Scientist: The target is the excinuclease ABC C subunit domain protein from Thermotogaceae.

Target sequence: MKRIKAREIQKKWSPFKEEKIKDVPDVFGVYELADENREIVYIGHGKLKERLSEHFRKKTCPGARFFRYEKTSNKERAEEREKALLKRFEKENKRLPECNKRLG

Starting minibinder: QNRIVNRYFDIMDDLLDEFYERGGERQAEILEEERDIMIDAFYDFEQNARRRHGHGHRRRAEEELERVARSLFYYFIAVAAIYMYFV

Modelled complex:
Amino acid sequence: MKRIKAREIQKKWSPFKEEKIKDVPDVFGVYELADENREIVYIGHGKLKERLSEHFRKKTCPGARFFRYEKTSNKERAEEREKALLKRFEKENKRLPECNKRLG
Amino acid sequence: QNRIVNRYFDIMDDLLDEFYERGGERQAEILEEERDIMIDAFYDFEQNARRRHGHGHRRRAEEELERVARSLFYYFIAVAAIYMYFV
Repeated sequence: MKRIKAREIQKKWSPFKEEKIKDVPDVFGVYELADENREIVYIGHGKLKERLSEHFRKKTCPGARFFRYEKTSNKERAEEREKALLKRFEKENKRLPECNKRLG
Repeated sequence: QNRIVNRYFDIMDDLLDEFYERGGERQAEILEEERDIMIDAFYDFEQNARRRHGHGHRRRAEEELERVARSLFYYFIAVAAIYMYFV
């Protein structure tokens, strides 16, 4: 099980737009979506470009205005990072991110 | 699911956590970029190893990836040791 005190994703927030998502490598990793105030609304993992493109196209998280991500060497590490970030968020906010409550 | 490869990357991530916790954010940012480059290289080696060994030689491919991950790990450790001096 991942450590409770996971480091934050260090990449800067990028606008949640198709042209920015095109620059994302399609490798495994963990990612966050945030609203206009840079408050995290979703934390997920998977093939980064594929997952971010799906979220954008299907509008799965309508409040999302920004994203950031962190590459990992494989799927298992991405899953572990996602769990650690979710635990951190839940510890700090006493809830799941809004879109995680709805989407899982 | 190569547990040896995962262990090398686990240790790299632990070192990054240590740098961020100790206030070495600039050094951690540099090391994070190095890790990103290593991850890209690792994906390239993985793809090439599958091509070189084909199906039926999976163990040889995994052993090659273990050696690659170990080499990347030692390089990362050497760089991290240099930057730890400045934290």

Every structure and binding effect here is predicted, and none is measured.

The first trial edits the binder with D14S, D36S and I39A. What happens?

Colleague: Predicted affinity decreases sharply. In binder helix 2, Asp36 forms a salt bridge with target Lys11, and Ile39 rests against target Lys71 and Thr72; Asp14, in helix 1, only grazes the target. Losing charge and nonpolar bulk may explain the drop, but the variant has no reliable placement to reveal new contacts.

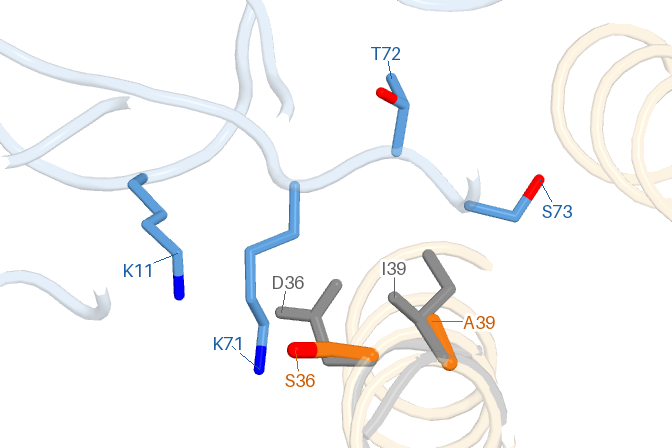
D36S and I39A are overlaid on the earlier pose near target Lys11, Lys71 and Thr72, with old side chains gray, new ones orange and target residues blue. Here and below, any dashes link polar atoms that lie close in one sampled model; only those that persist from model to model count as bonds in the text.

Scientist: Back on the starting design, what about Q1K, D36A and Y43P?

Colleague: They bring a large decrease in predicted affinity, with no dependable bound structure. Binder Gln1, in the opening loop, originally hydrogen-bonds to target Glu76, and Tyr43, in helix 2, to the backbone of target Phe28 and Thr72. Proline lacks tyrosine's hydroxyl and tends to disrupt helices, while alanine cannot make Asp36's salt bridge. Any of these edits could contribute.

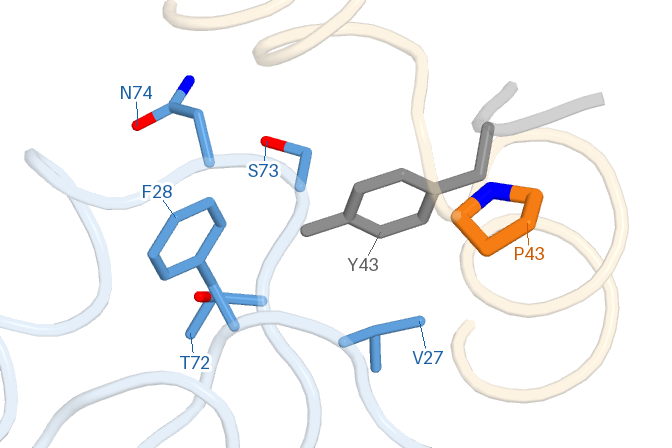
Y43P is overlaid on the earlier pose beside target Val27, Phe28 and Thr72.

Scientist: How do N6S, D13S and Y20Q, all in helix 1, fare?

Colleague: Predicted affinity decreases steeply, and the binder's position becomes uncertain. Its Asn6 normally hydrogen-bonds to target Asn74, Asp13 pairs with target Arg7 and Arg77, and Tyr20 lies against target Arg7 and Gln10. Removing both an acid and a ring plausibly loosens the hold on Arg7.

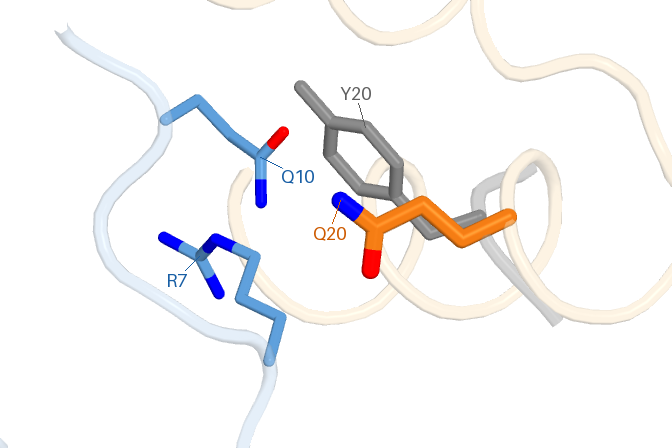
Y20Q is overlaid on the earlier pose beside target Arg7 and Gln10.

Scientist: And F9W, D17Y and Y20L in the same helix?

Colleague: The decrease in predicted affinity is large. Binder Phe9 starts against target Ser73 and Arg77, where tryptophan might be too bulky. The other edits remove Asp17's salt bridge to target Arg7 and the ring beside it. Without a trustworthy model of the new complex, these remain possible causes.

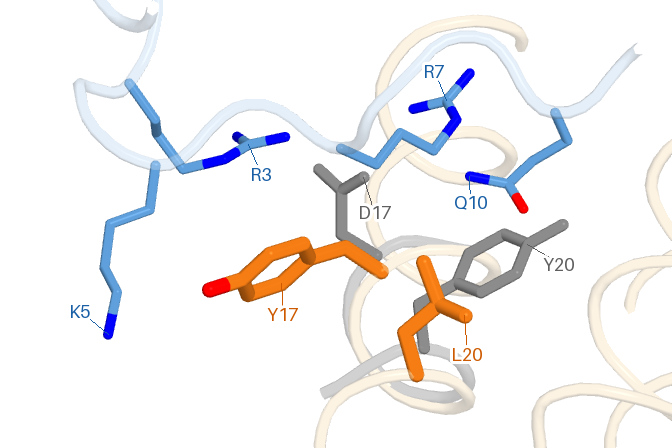
Y20L and D17Y are overlaid on the earlier pose near target Lys5, Arg7 and Gln10.

Scientist: What comes of D13Q, D14M and D36Q?

Colleague: Predicted affinity decreases greatly, and no clear binding arrangement emerges. Glutamine can hydrogen-bond, but cannot replace the salt bridges from binder Asp13 to target Arg7 and Arg77, or from Asp36 to target Lys11. This positively charged surface probably favors an acidic partner.

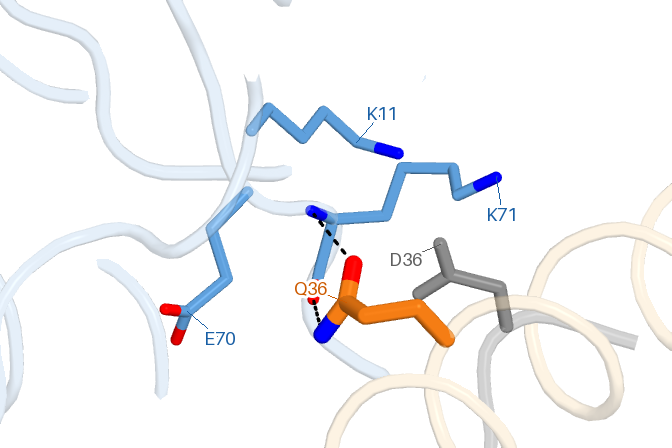
D36Q is shown with target Lys11, Glu70 and Lys71.

Scientist: Suppose the edits are F9L, D13S and D40E?

Colleague: Again predicted affinity decreases sharply, leaving the new contacts unknown. The binder loses Phe9's ring and Asp13's charge, both beside target Arg77. In helix 2, Asp40 pairs with target Lys71; glutamate keeps that charge but lengthens its reach. Asp13 is a recurring suspect, though never edited alone.

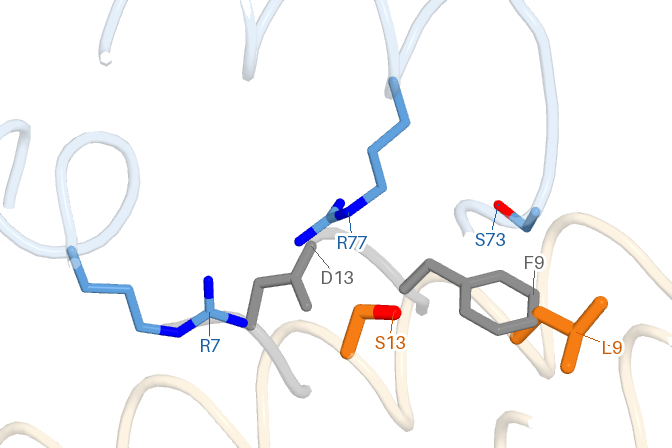
D13S and F9L appear beside target Arg7, Ser73 and Arg77.

Scientist: What do L16I, D17N and R35Y do?

Colleague: Predicted affinity decreases. Binder Ile16 still leans on target Arg7, but Asn17 offers it a hydrogen bond in place of a salt bridge. In helix 2, Tyr35 gives up arginine's bonds to target Glu70 and the Lys71 backbone. New salt bridges from binder Glu32 and Asp36 apparently do not compensate.

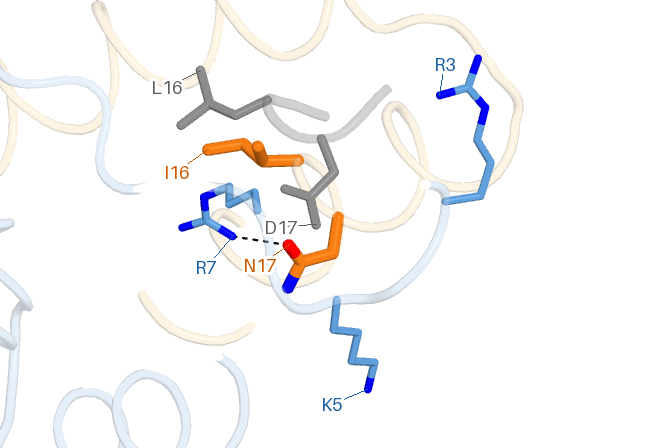
D17N and L16I are drawn with target Arg3, Lys5 and Arg7.

Scientist: How about Y20F, E32Y and D36S?

Colleague: Predicted affinity increases, making this the running best. Binder Phe20 keeps its contact with target Arg7 and Gln10, so the hydroxyl seems dispensable. In helix 2, Glu32 sits near the like-charged target Glu70; Tyr32 instead rests against Glu70 and Gln10, hydrogen-bonding to the former and the latter's backbone. That may outweigh Ser36 exchanging the salt bridge to target Lys11 for a hydrogen bond to Lys71.

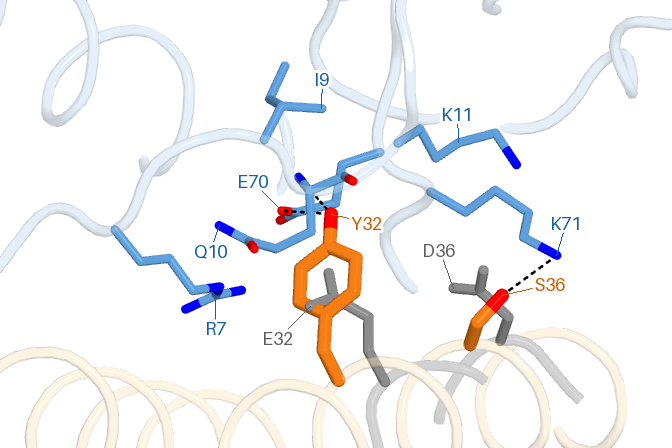
E32Y and D36S are shown among target Gln10, Lys11, Glu70 and Lys71.

Scientist: With those carried forward, what follows from D13Q, E18W and D40E?

Colleague: A steep decrease in predicted affinity follows, without a reliable docking position. Binder Glu18, in helix 1, has no persistent target contact to lose. Neutralizing Asp13 between target Arg7 and Arg77 is a likelier cause, although the tryptophan or the longer acid at 40 could also interfere.

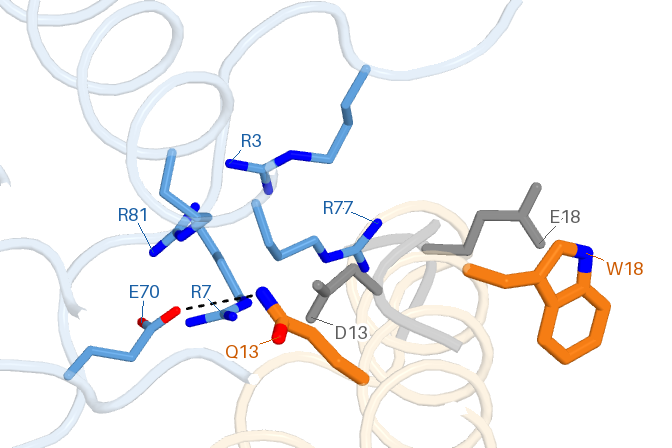
D13Q and E18W appear with target Arg3, Arg7 and Arg77.

Scientist: And N6D, E29R and I39L?

Colleague: This trial decreases predicted affinity. Binder Asp6 keeps the hydrogen bond to target Asn74 but loses one to Glu76. Arg29, in helix 2, gains a bond to target Gln10, and Leu39 touches the same residues as isoleucine. Binder Arg35 also loses its salt bridge to target Glu70, but these mixed changes give no clear explanation.

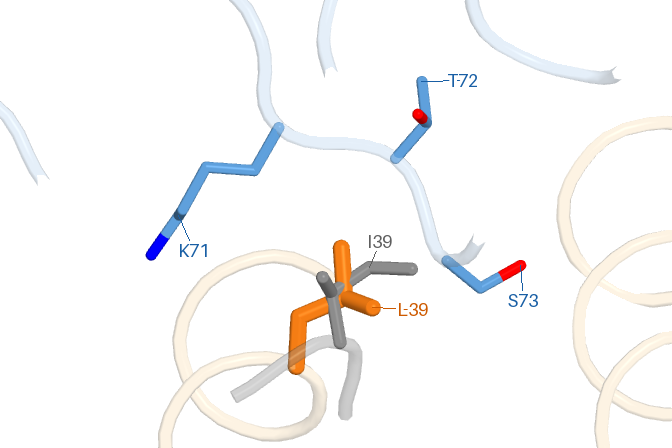
I39L is shown against target Lys71, Thr72 and Ser73.

Scientist: What is the result of E21T, Y32F and Y43H?

Colleague: Predicted affinity decreases greatly, and the bound arrangement is unresolved. Thr21, in binder helix 1, cannot keep glutamate's salt bridge to target Arg3. Phe32 lacks the hydroxyl for bonding to target Gln10 and Glu70, and His43 may be too short to reach the target backbone. Lost polar contacts are a plausible common thread.

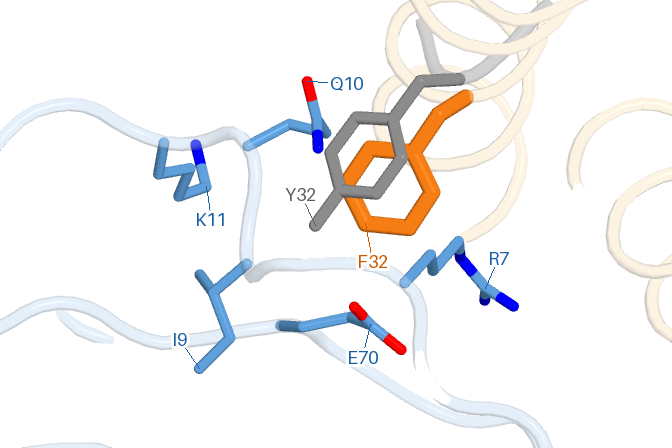
Y32F is drawn near target Arg7, Gln10 and Glu70.

Scientist: Where do F9Q, D13E and F20V lead?

Colleague: They lead to a large decrease in predicted affinity, with no credible placement. The binder gives up the rings that meet target Ser73, Arg7 and Gln10. Glu13 retains the charge suited to the target's arginines, so either its extra length matters, the missing rings do, or both.

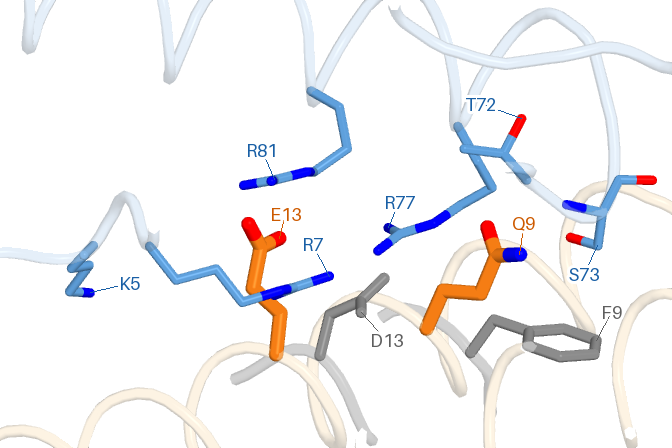
D13E and F9Q are overlaid on the earlier pose near target Arg7, Ser73 and Arg77.

Scientist: What about E29R, S36D and D40S in helix 2?

Colleague: These increase predicted affinity and join the running best. Binder Asp36 now forms salt bridges with target Lys11 and Lys71, while Ser40 holds Lys71 by a hydrogen bond instead of a salt bridge. Arg29 adds a hydrogen bond to target Gln10. The acid may be better placed at 36, within reach of both lysines.

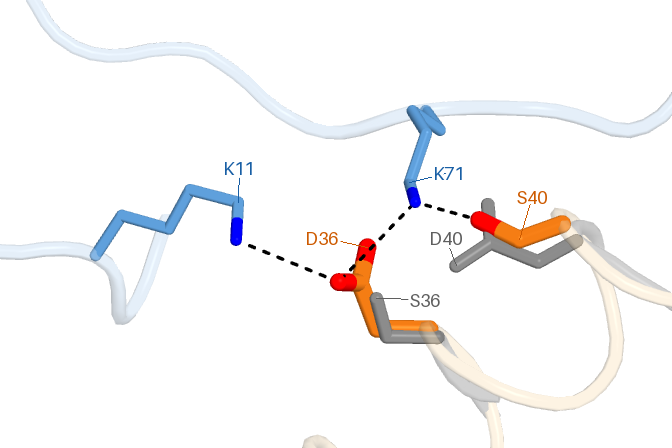
S36D and D40S are shown with target Lys11 and Lys71.

Scientist: From there, how do D10N, L16F and E21Y fare?

Colleague: Predicted affinity decreases. In binder helix 1, Asn10 forfeits the salt bridge to target Arg77, and Asp13 loses its bridge to target Arg7. Phe16 still meets Arg7, Tyr21 trades a bridge to target Lys5 for contacts with Ile4 and Arg7, and binder Asp14 picks up Arg77. The gains seem insufficient to replace the original charge pairs.

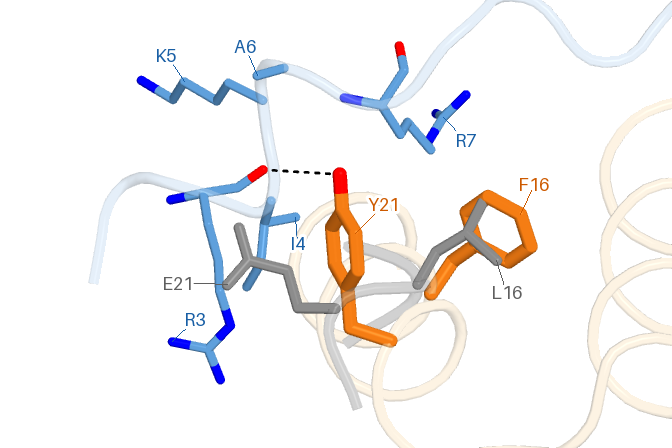
E21Y and L16F appear beside target Ile4, Lys5 and Arg7.

Scientist: And Q1N, D13P and R35Y?

Colleague: Here predicted affinity decreases sharply. Binder Pro13 touches target Arg77 but loses the salt bridges to it and Arg7, and may distort helix 1. Tyr35 only brushes target Lys71, without arginine's bridge to Glu70. Position 1 has little contact to lose, so it probably matters least.

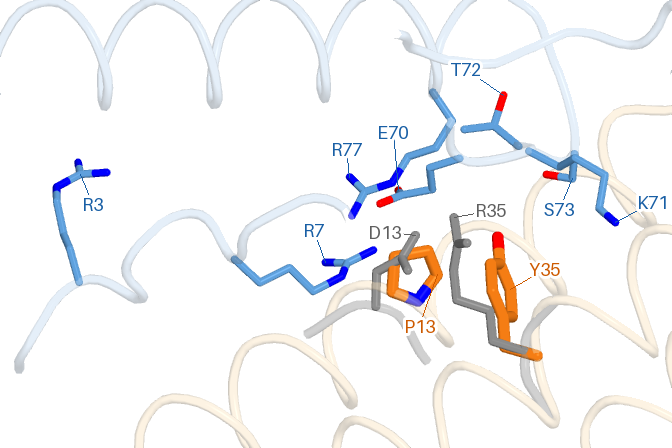
R35Y and D13P are drawn with target Arg7, Glu70, Lys71 and Arg77.

Scientist: What happens with L16I, I39L and Y43H?

Colleague: Predicted affinity decreases by a wide margin. Binder His43 retains only the contact with target Val27, losing tyrosine's hydrogen bonds to the backbone of Phe28, Thr72 and Ser73. Ile16 scarcely reaches target Arg7, while Leu39 stays against target Lys71 and Thr72. Losing the tyrosine looks most damaging, though the trial does not isolate it.

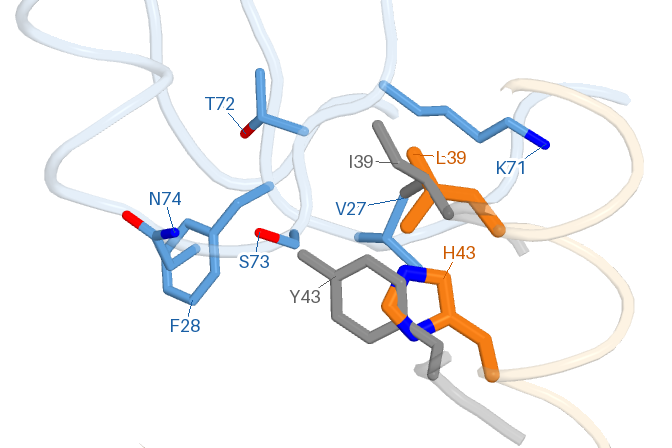
Y43H and I39L are shown near target Val27, Phe28, Lys71 and Thr72.

Scientist: How do N6D, D14Q and R35Y turn out?

Colleague: Predicted affinity increases, and this becomes the running best. Binder Asp6 keeps the hydrogen bond to target Asn74 and adds a salt bridge to Arg77, while Gln14 makes no lasting contact. Tyr35 loses the bridge to target Glu70 but removes a positive charge near target Arg7. The new bridge and reduced repulsion may both help, yet N6D and R35Y also occur in losing trials, so their companions seem to matter.

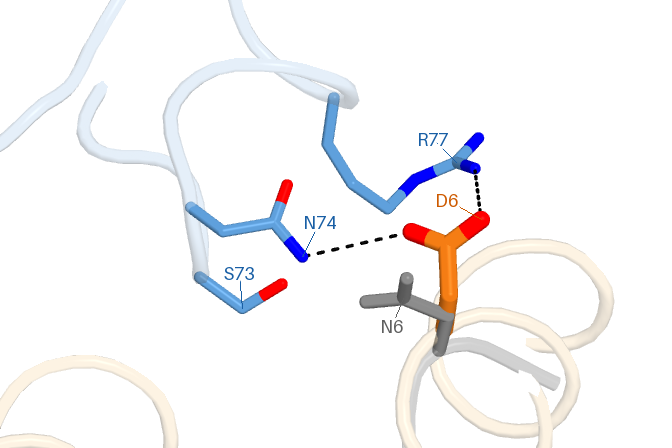
N6D is shown beside target Ser73, Asn74 and Arg77.

Scientist: On that design, what do E21F, I39Q and S40Y do?

Colleague: They greatly decrease predicted affinity, and the binder has no well-defined position. Its Ile39 originally nestles against target Lys71, Thr72 and Ser73, a fit that polar glutamine may not preserve. Tyrosine could crowd the spot where Ser40 hydrogen-bonds to Lys71, and Phe21 might disturb the contact with target Ile4.

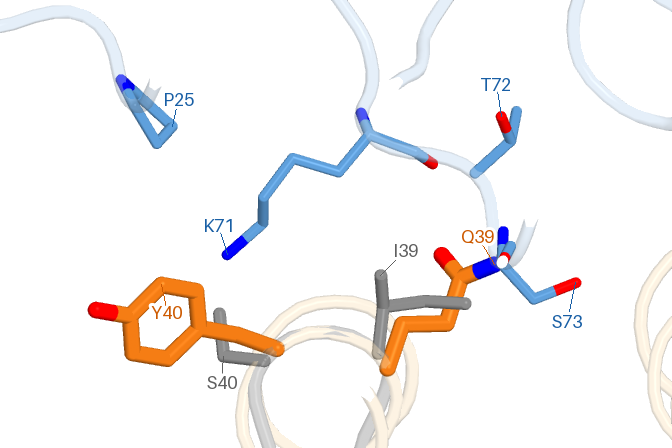
I39Q and S40Y are overlaid on the earlier pose near target Pro25, Lys71 and Thr72.

Scientist: Which design is best overall?

Colleague: It is the one carrying N6D, D14Q, Y20F, E29R, E32Y, R35Y and D40S, with Asp36 restored. It shows a large increase in predicted affinity over the start, and its interface is modelled with confidence.

Final sequence: QNRIVDRYFDIMDQLLDEFFERGGERQARILYEEYDIMISAFYDFEQNARRRHGHGHRRRAEEELERVARSLFYYFIAVAAIYMYFV

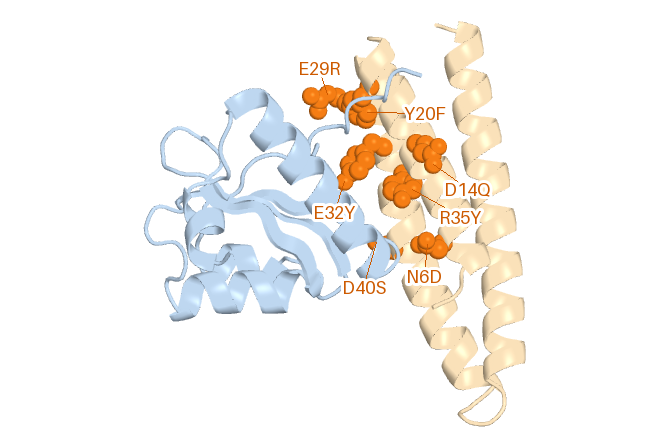
The whole final complex shows the target in pale blue and the binder in pale orange, with side chains that differ from the start as orange spheres.

Scientist: So what does this target want from a binder?

Colleague: The predictions favor well-placed acids facing its arginines and lysines. On binder helix 1, aspartates at 6, 10 and 13 engage target Arg77, and those at 13 and 17 engage Arg7. On helix 2, Asp36 pairs with target Lys11 and Lys71, supported by a small polar Ser40.

They also favor nonpolar and aromatic side chains around those charges: binder Phe9 against target Ser73, Leu16 and Phe20 against target Arg7, Tyr32 against target Gln10 and Glu70, and Ile39 along target Lys71 to Ser73. Binder Tyr43 supplies both a ring and hydrogen bonds to the target backbone.

They argue against replacing Asp13 or Tyr43, putting proline in these helices, neutralizing Asp10 or Asp17, dropping the ring at 20, or changing Phe9 or Ile39. Every such variant has lower predicted affinity, but because the edits come in groups, each individual preference remains an inference.